Researcher: The target is a cullin neddylation domain-containing protein from Anisakis simplex, possibly just one domain of it: MQNGKEQNRGRINLIGRLQLSTEPSHQAEHDDIIALRVFRIQEAIVKVMKVRKKCQSAQLQTELIELLKHMFQPSRKLIKEQIEWLIENRFIARDPSDFNTFLYVS

The starting binder is a nanobody, numbered sequentially along its chain: QVQLQESGGGLVQAGSSLRLACAATGSLFAIINLGWYRQAPGKQRGMVAIILYFGITNYADSVKGRFTISRDNAKNTVYLQMNSLKPEDTATYYCHASKLNVGDEDSPYGKYWGQGTQVTVSS

Modelled complex:
Amino acid sequence: MQNGKEQNRGRINLIGRLQLSTEPSHQAEHDDIIALRVFRIQEAIVKVMKVRKKCQSAQLQTELIELLKHMFQPSRKLIKEQIEWLIENRFIARDPSDFNTFLYVS
Amino acid sequence: QVQLQESGGGLVQAGSSLRLACAATGSLFAIINLGWYRQAPGKQRGMVAIILYFGITNYADSVKGRFTISRDNAKNTVYLQMNSLKPEDTATYYCHASKLNVGDEDSPYGKYWGQGTQVTVSS
């Protein structure tokens, strides 16, 4: 069976399931959809940076928007927040010699 | 709400191995990043290892090559395999789960911690 990224969501739901609970279920479902979009942005950042090793901020943003547009319209704010999270958690870093350039951290 | 329960700690000799486990129960999110942190007496809690949902990992420099983080989605469990333990690894080890940042200022990060499991490595 094909286990594409979309289909792997079902198994993840067992971990984060997620269930979630009761009367705020509309808000929880909305949060789950947003969380899935944020996961796709984070995954894309890591995949691009792993291949490129080094990438300018503006180029990364443009490339992510192009990569993701078939699934949803990613916002610049969400992309920026995921970049900052990945830097804070040391998956990527800023180039010490050029603050607008990111480096992949292995 | 998510509840995390660590297990697998103990007292061991230097050079030994331990495997920590963290089982997640309760109301869960669809996508979470998981990690292990540790705190020795008098020190701040520090990152040991993080595993992203899609399997990419990061480790503190002091444990690279000795520790391995993994997750078993079918069991809702994250593991930390700790090899070649040193007295410097002595700490309380905490499991951590976080919901991804959703981009909204008012949208809270879900940050969940376990109670901790003690690891003591004697010379």

How does it sit?

Modeller: Every structure and binding change here is a computational prediction, not an observation. The binder's CDR2 covers a largely helical face of the target: Ile50, Leu52, Tyr53, Phe54 and Ile56 pack against a patch that includes the target's Phe39, Val46, Trp85 and Phe91. In CDR1, Asn33 hydrogen-bonds to the target's Gln42, while CDR3 reaches the target's Ile34, Val38 and Glu81. This design is our baseline until a mutant beats it.

Researcher: Take the binder replacements F29V and L52K. Phe29 has no steady contact, and Leu52 packs on the target's Trp85 and Phe91. Is this mutant an upgrade?

Modeller: No, it's a predicted downgrade, with no reliable pose. Putting a charge against two aromatic rings may be costly, though the pair doesn't isolate that effect.

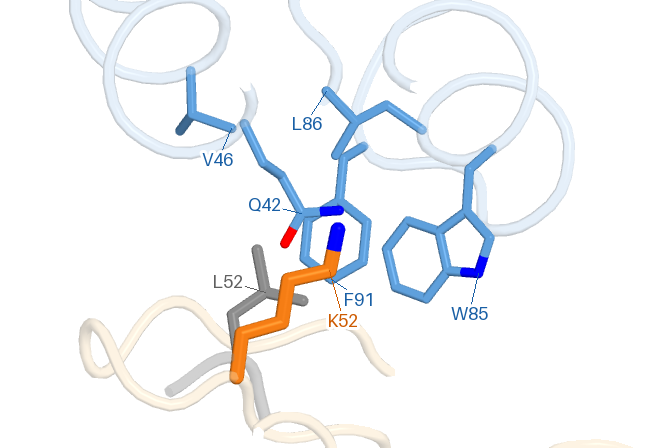
L52K overlaid on the baseline pose, with the old side chain gray, the new one orange, and target residues including Trp85 and Phe91 blue. The close-ups each come from a single predicted structure, whose polar contacts are dashed; the text counts only contacts that most of the models share.

Researcher: What is expected of N33Y with F54Y? Asn33 touches the target's Gln42 and Trp85; Phe54 touches its Phe39, Gln42, Glu43 and Val46.

Modeller: Binding is likely comparable, so the baseline stays. In a shifted pose, Tyr33 keeps only Trp85, and Tyr54 lies on Phe39, Arg40 and Glu43. New CDR1 packing may offset lost CDR2 contacts.

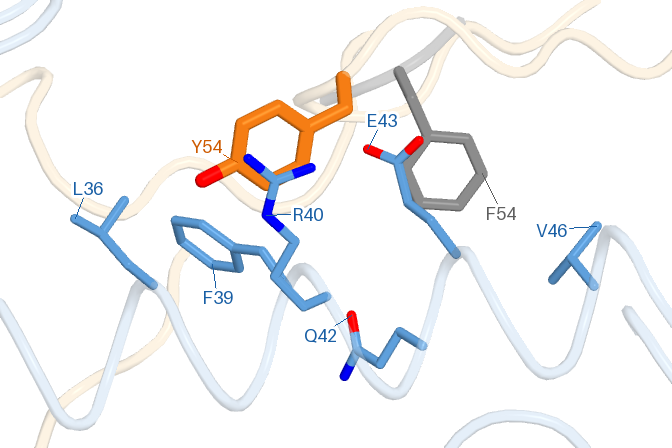
F54Y beside the target's Phe39, Arg40, Gln42, Glu43 and Val46.

Researcher: Where does A30G, V102P and E105P land? Ala30 grazes the target's Asp32, Val102 packs on its Ile34, and Glu105 grazes its Lys77.

Modeller: Above the baseline in the predictions, so all three carry forward. Pro102 covers Asp31 and Ile34, Gly30 brushes Ala35 and Phe39, and Pro105 has no steady partner. The pose shifts, bringing the binder's Phe29 onto the target's Ala35, though Asn33 loses its hydrogen bond. Prolines may steady CDR3, but no single replacement can take the credit.

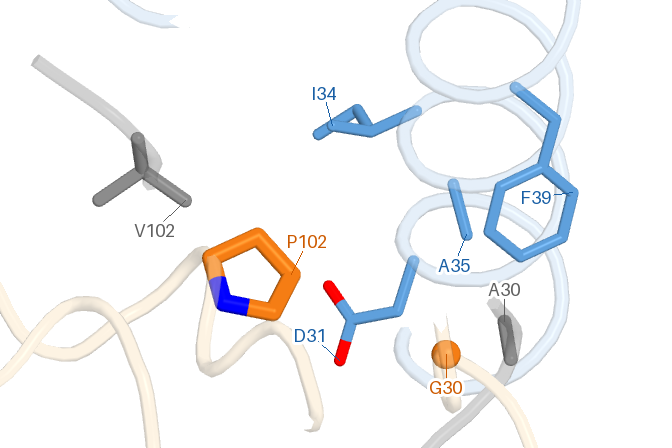
V102P and A30G near the target's Asp31, Ile34, Ala35 and Phe39, with the old binder overlaid on the new pose.

Researcher: Is N33S with I56D a downgrade? Asn33 now packs on the target's Trp85, and Ile56 on its Glu43, Val46 and Phe91.

Modeller: No, a predicted upgrade, and both join the baseline. Ser33 keeps Trp85, while Asp56 keeps Val46 and forms a salt bridge with the target's Lys50. Pairing charges at the edge of the hydrophobic patch plausibly helps, although serine may contribute too.

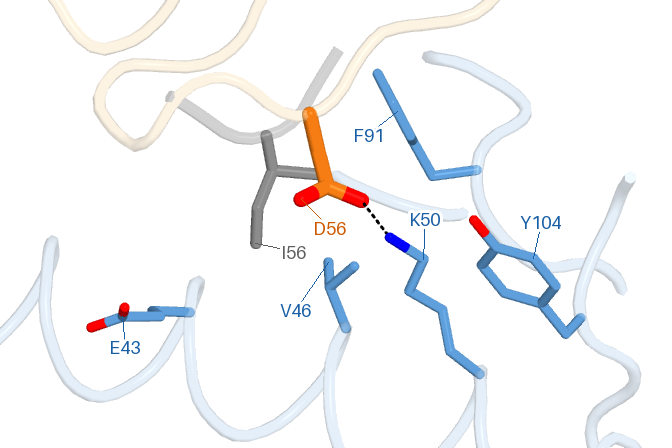
I56D among the target's Glu43, Val46, Lys50 and Phe91.

Researcher: Gly30 only brushes the target's Phe39. Does G30I gain binding?

Modeller: No, it is predicted to lose binding. Ile30 packs on Ala35 and Phe39, but the binder's Phe29 loses Ala35. The branched side chain may crowd its neighbour, so added packing needn't be a net gain.

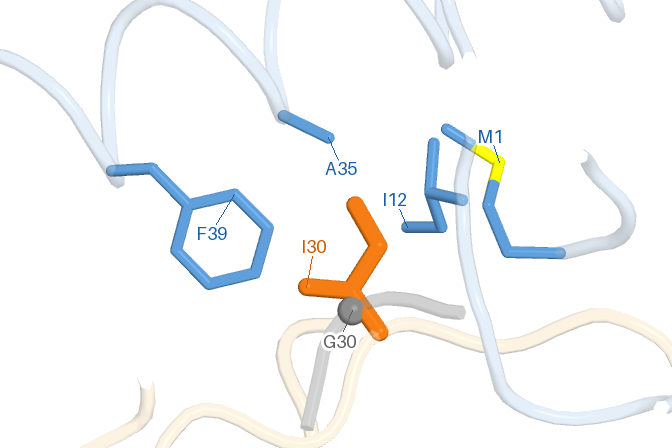
G30I by the target's Ala35 and Phe39, with the old binder overlaid on the new pose.

Researcher: Ser33 rests on the target's Trp85, and Tyr53 on its Phe39. Does S33T with Y53P favour binding?

Modeller: It disfavours modelled binding. Both new residues keep those partners, but the pose moves and the binder's Leu52 leaves Trp85. Proline's backbone restriction or threonine's extra methyl could be responsible.

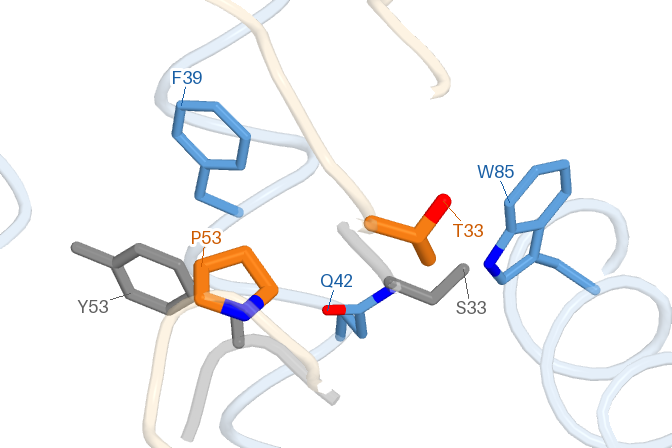
Y53P and S33T with the target's Phe39, Gln42 and Trp85.

Researcher: With Tyr53 still packing on the target's Phe39, is Y53H alone an upgrade?

Modeller: Yes, a predicted upgrade, and it enters the baseline. His53 keeps that packing and hydrogen-bonds to Phe39's backbone, although the binder's Asp56 leaves Val46. A smaller ring with polar nitrogens seems to suit this spot, offering both packing and a hydrogen bond.

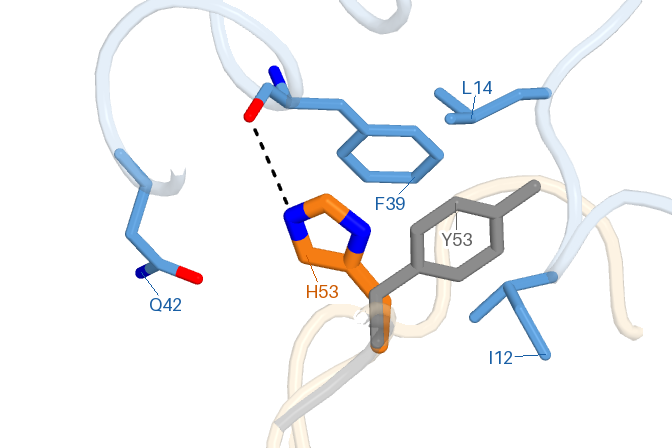
Y53H near the target's Phe39 and Gln42, with the old binder overlaid on the new pose.

Researcher: What is expected of F29Y with F54W? Phe29 now packs on the target's Asp32, Ala35 and Leu36, and Phe54 on its Gln42, Glu43 and Val46.

Modeller: Binding is likely severely impaired. Trp54 keeps those partners, but Tyr29 retains only Ala35, and the shifted pose breaks His53's backbone hydrogen bond. Either larger ring might disturb the fit.

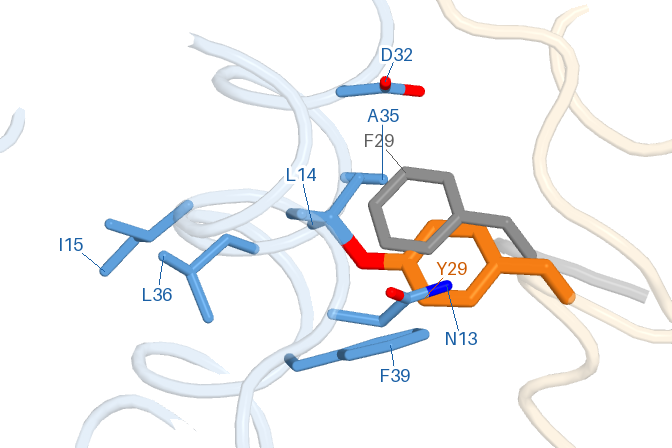
F29Y beside the target's Asp32, Ala35 and Leu36.

Researcher: Where does F29W with L100P land? Phe29 has those same partners, and Leu100 packs on the target's Ala35, Val38 and Phe39.

Modeller: On par in the predictions, so neither is kept. Trp29 holds Asp32 and Leu36, and Pro100 holds Ala35 and Val38. As the pose shifts, the binder's Pro108 and Tyr109 reach the target's Glu81, and Tyr109 bonds to its Gln82 backbone, perhaps compensating for lost packing. Bulk at 29 can apparently be accommodated.

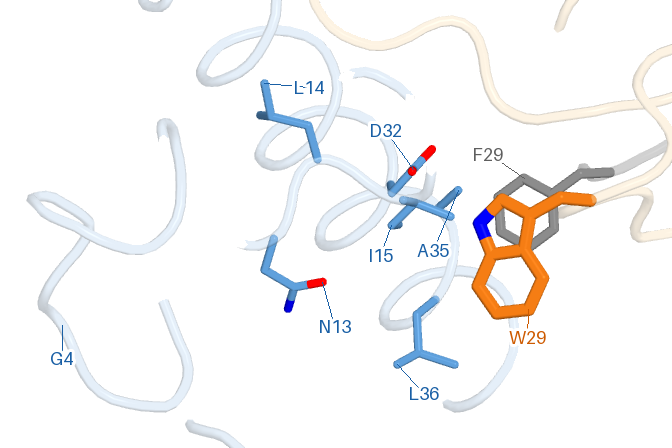
F29W beside the target's Asp32, Ala35 and Leu36.

Researcher: Is F29L with F54L a downgrade? The two rings cover the target's Asp32, Ala35 and Leu36, and its Gln42, Glu43 and Val46, respectively.

Modeller: Yes, a large predicted downgrade. Leu29 keeps only Asp32 and Leu54 only Glu43. The pose shifts, and the binder's His53 bond and Leu100 packing to the target's Phe39 go. Leucine is hydrophobic but probably can't span these helical surfaces as a flat ring does.

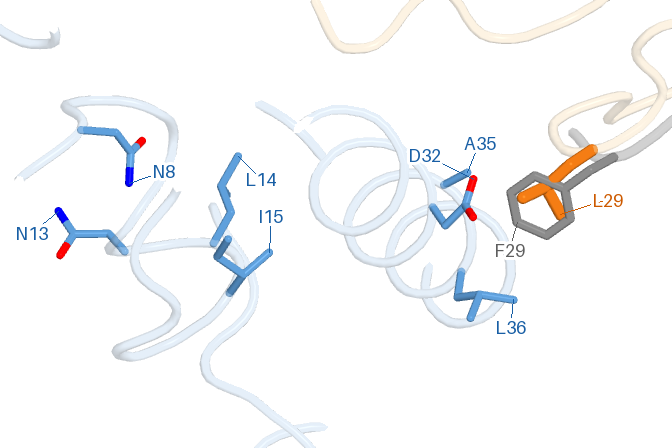
F29L near the target's Asp32, Ala35 and Leu36.

Researcher: Ile32 packs on the target's Phe39, Gln42 and Trp85, while Ser107 has no steady contact. Does I32A with S107N gain binding?

Modeller: Yes, it gains predicted binding, and both carry forward. Ala32 keeps only Trp85, and Asn107 has no steady partner either. The pose shifts, placing the binder's framework Met47 on the target's Arg90. His53 loses its backbone bond and now hydrogen-bonds to the target's Gln42. Less bulk may let the binder settle better, but the contacts don't clearly explain the gain.

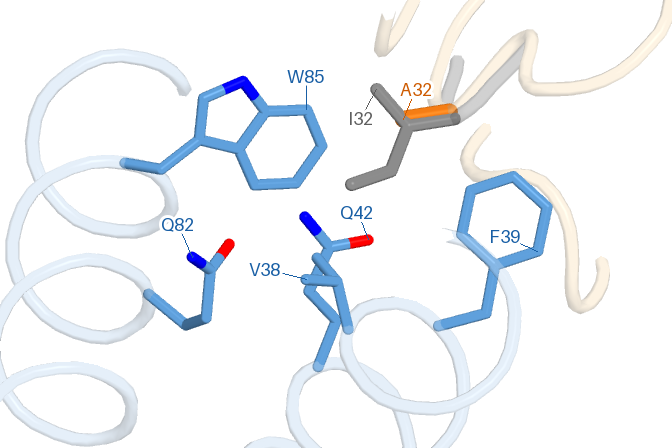
I32A among the target's Phe39, Gln42 and Trp85.

Researcher: Does F54Y with S98K favour binding? Phe54 lies on the target's Gln42, Glu43 and Val46, and Ser98 grazes its Trp85.

Modeller: It strongly disfavours predicted binding, and no dependable pose emerges. Tyr54 was tolerated earlier in a different setting, so a long, charged lysine near Trp85 is a suspect, though unproven.

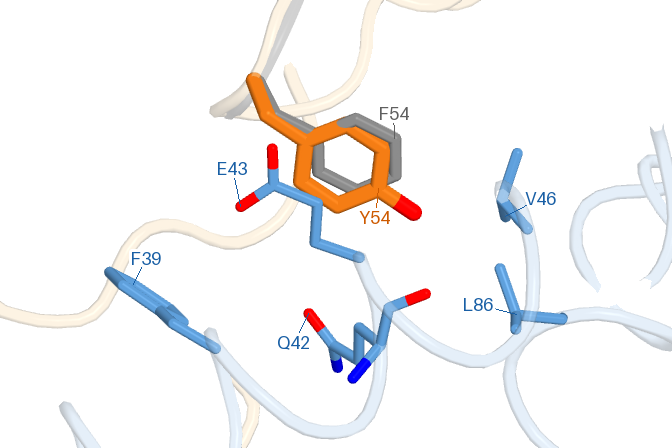
F54Y overlaid on the baseline pose, by the target's Gln42, Glu43 and Val46.

Researcher: Is T57V with N58L an upgrade? Thr57 grazes the target's Phe91; Asn58 packs on it and hydrogen-bonds to the target's Arg90 backbone.

Modeller: No, a predicted downgrade. Val57 still only grazes Phe91. Leu58 packs on Arg90 and Phe91, but its side chain can't hydrogen-bond, and the binder's Met47 leaves Arg90. The extra hydrophobic surface probably doesn't repay those losses.

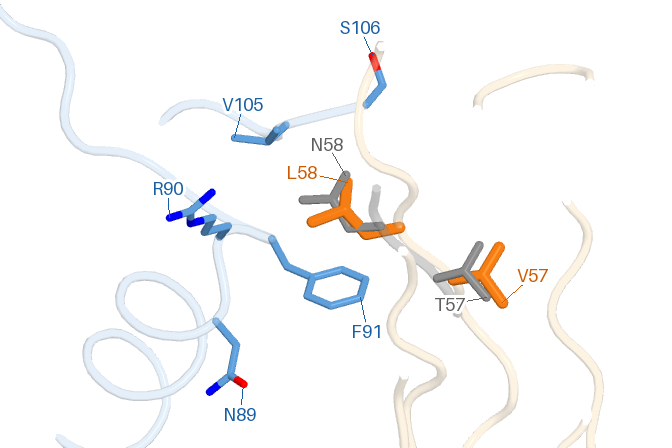
N58L and T57V near the target's Asn89, Arg90 and Phe91.

Researcher: What is expected of S33N, F54Y and P102Y? Ser33 touches the target's Trp85, Phe54 its Gln42, Glu43 and Val46, and Pro102 its Asp31 and Ile34.

Modeller: Binding is likely much impaired. Asn33 and Tyr54 keep the same partners. Tyr102 drops Asp31, packs on Ile34, Val38 and Leu78, and hydrogen-bonds to Gln82. The pose shifts, with the binder's Met47 leaving Arg90 and Leu100 leaving Ala35. Tyr102 may draw CDR3 out of place, though the replacements can't be separated.

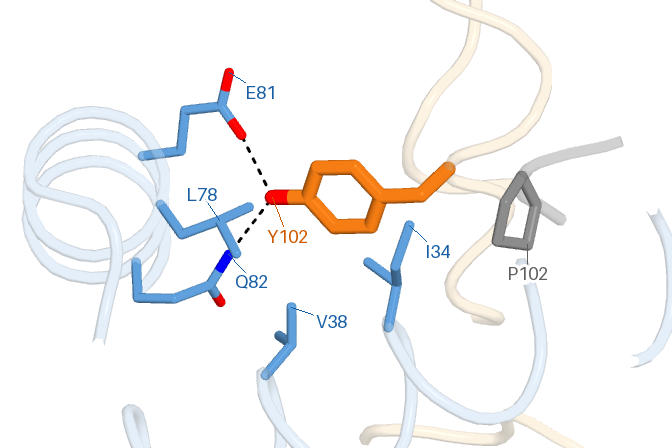
P102Y among the target's Ile34, Val38, Leu78 and Gln82, with the old binder overlaid on the new pose.

Researcher: Where does N58D with P102V land? Asn58 holds the target's Arg90 backbone and Phe91, and Pro102 its Asp31 and Ile34.

Modeller: Below the baseline in the predictions. Asp58 keeps Phe91 and swaps the backbone bond for a salt bridge to Arg90 and a hydrogen bond to the target's Ser106. Val102 keeps both partners. The contacts don't explain the loss; desolvating a charge or loosening the loop might.

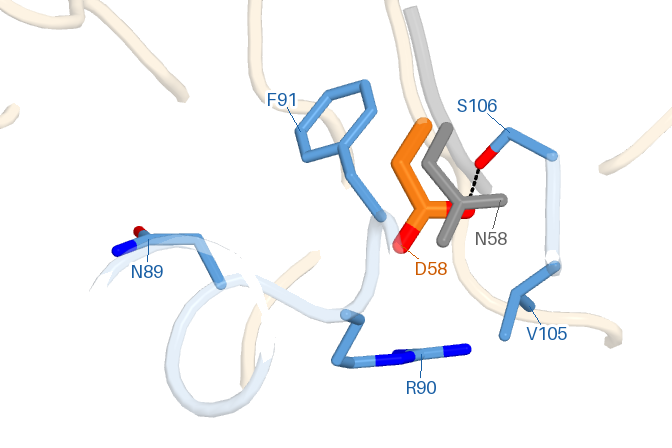
N58D beside the target's Arg90, Phe91 and Ser106.

Researcher: Leu52 packs on the target's Trp85 and Phe91. Is L52K by itself a downgrade?

Modeller: Yes, a large predicted downgrade, again without a trustworthy pose. This time the lysine alone accounts for it, probably because a charged tip is poorly suited to being buried in this hydrophobic patch.

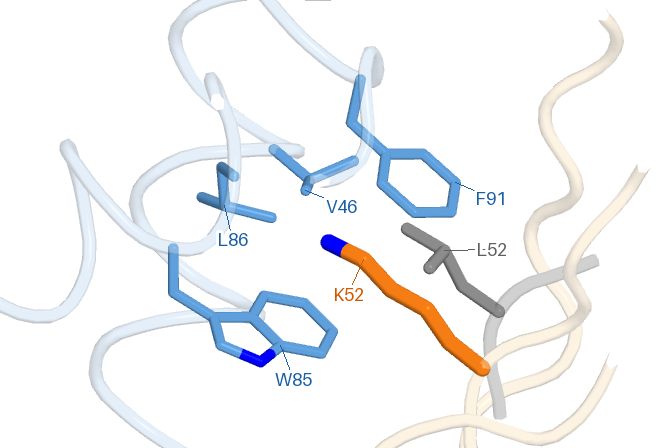
L52K amid the target's Val46, Trp85, Leu86 and Phe91.

Researcher: Does S33R with H53Y gain binding? Ser33 touches the target's Trp85, while His53 packs on its Phe39 and bonds to its Gln42.

Modeller: No, predicted binding falls sharply. Arg33 keeps Trp85 and Tyr53 keeps Phe39, but the hydrogen bond disappears. In the shifted pose, the binder's Phe54 slides from Gln42 and Val46 to Phe39 and Arg40, and Phe29 leaves Leu36. Undoing the helpful histidine likely contributes, and arginine may add to the cost.

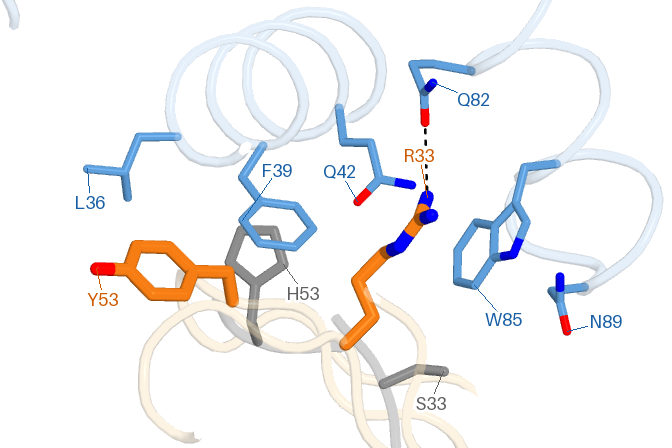
S33R and H53Y near the target's Phe39, Gln42 and Trp85.

Researcher: Ala32 packs on the target's Trp85, and Gly103 grazes its Asp31. Does A32F with G103N favour binding?

Modeller: It disfavours modelled binding. Phe32 adds Phe39, and Asn103 merely brushes Gln27 and Asp31. The binder's His53 and Asn58 gain bonds to the target's backbone, yet Met47 leaves Arg90. The contacts give no clear reason, though the result fits a preference for a small residue at 32.

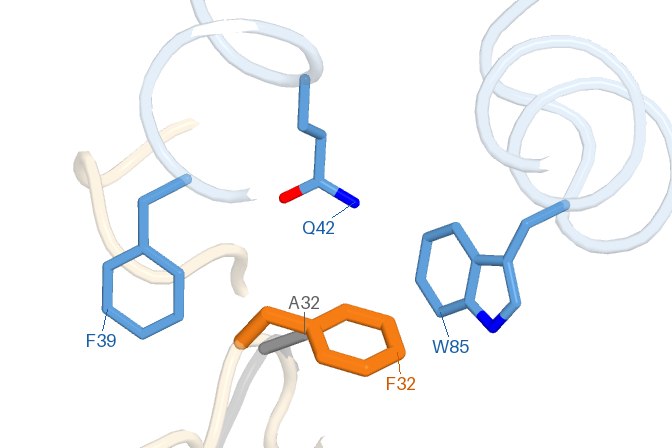
A32F among the target's Phe39, Gln42 and Trp85.

Researcher: Is F29Y with F54L an upgrade? Phe29 covers the target's Asp32, Ala35 and Leu36, and Phe54 its Gln42, Glu43 and Val46.

Modeller: No, a large predicted downgrade. Tyr29 abandons its helix for the target's Arg11, and Leu54 keeps only Glu43. Weakening both packing sites together is the likely cause.

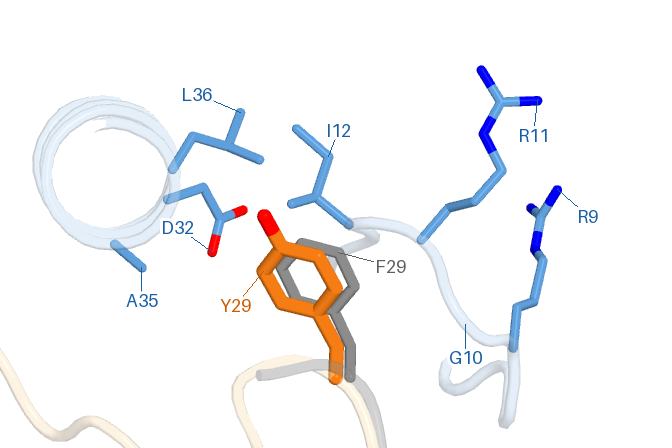
F29Y with the target's Arg11, Asp32, Ala35 and Leu36, and the old binder overlaid on the new pose.

Researcher: Which design is best overall?

Modeller: The baseline carrying A30G, I32A, N33S, Y53H, I56D, V102P, E105P and S107N. It is predicted to bind far better than the start, with a confidently modelled interface: QVQLQESGGGLVQAGSSLRLACAATGSLFGIASLGWYRQAPGKQRGMVAIILHFGDTNYADSVKGRFTISRDNAKNTVYLQMNSLKPEDTATYYCHASKLNPGDPDNPYGKYWGQGTQVTVSS

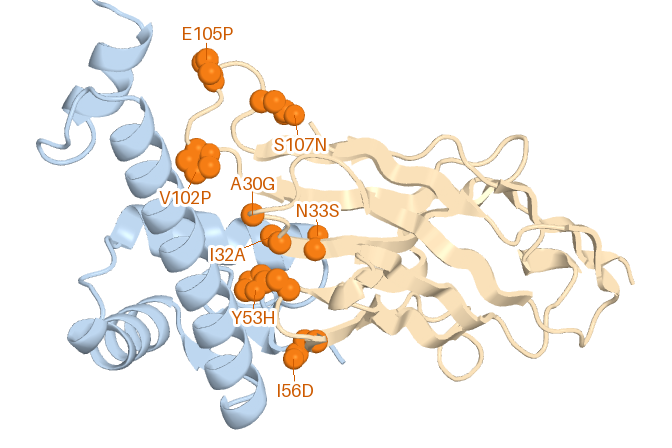
The final complex, with the target pale blue, the binder pale orange, and side chains that differ from the start as orange spheres.

Researcher: What does this target want from a binder?

Modeller: The predictions favour hydrophobic cover for the target's Trp85 and Phe91, supplied by the binder's Leu52 with help from Ile50. They favour Phe29 on the target's Ala35 and Leu36, and Phe54 on its Gln42, Glu43 and Val46, although neither position changes alone in any mutant. The binder's Leu100 and Pro102 extend the packing along the target's helix from Asp31 to Phe39.

Around that core, they favour well-placed polar groups: the binder's His53 by the target's Phe39 and Gln42, Asp56 paired with its Lys50, and Asn58 on its Arg90 backbone. Small residues fare best at binder positions 30, 32 and 33, though the evidence for 32 and 33 comes from combined replacements.

The predictions argue against lysine at 52, isoleucine at 30, and replacing both phenylalanines at once. They also warn against judging a replacement by the contacts it adds, since those can come at the expense of a neighbour's fit.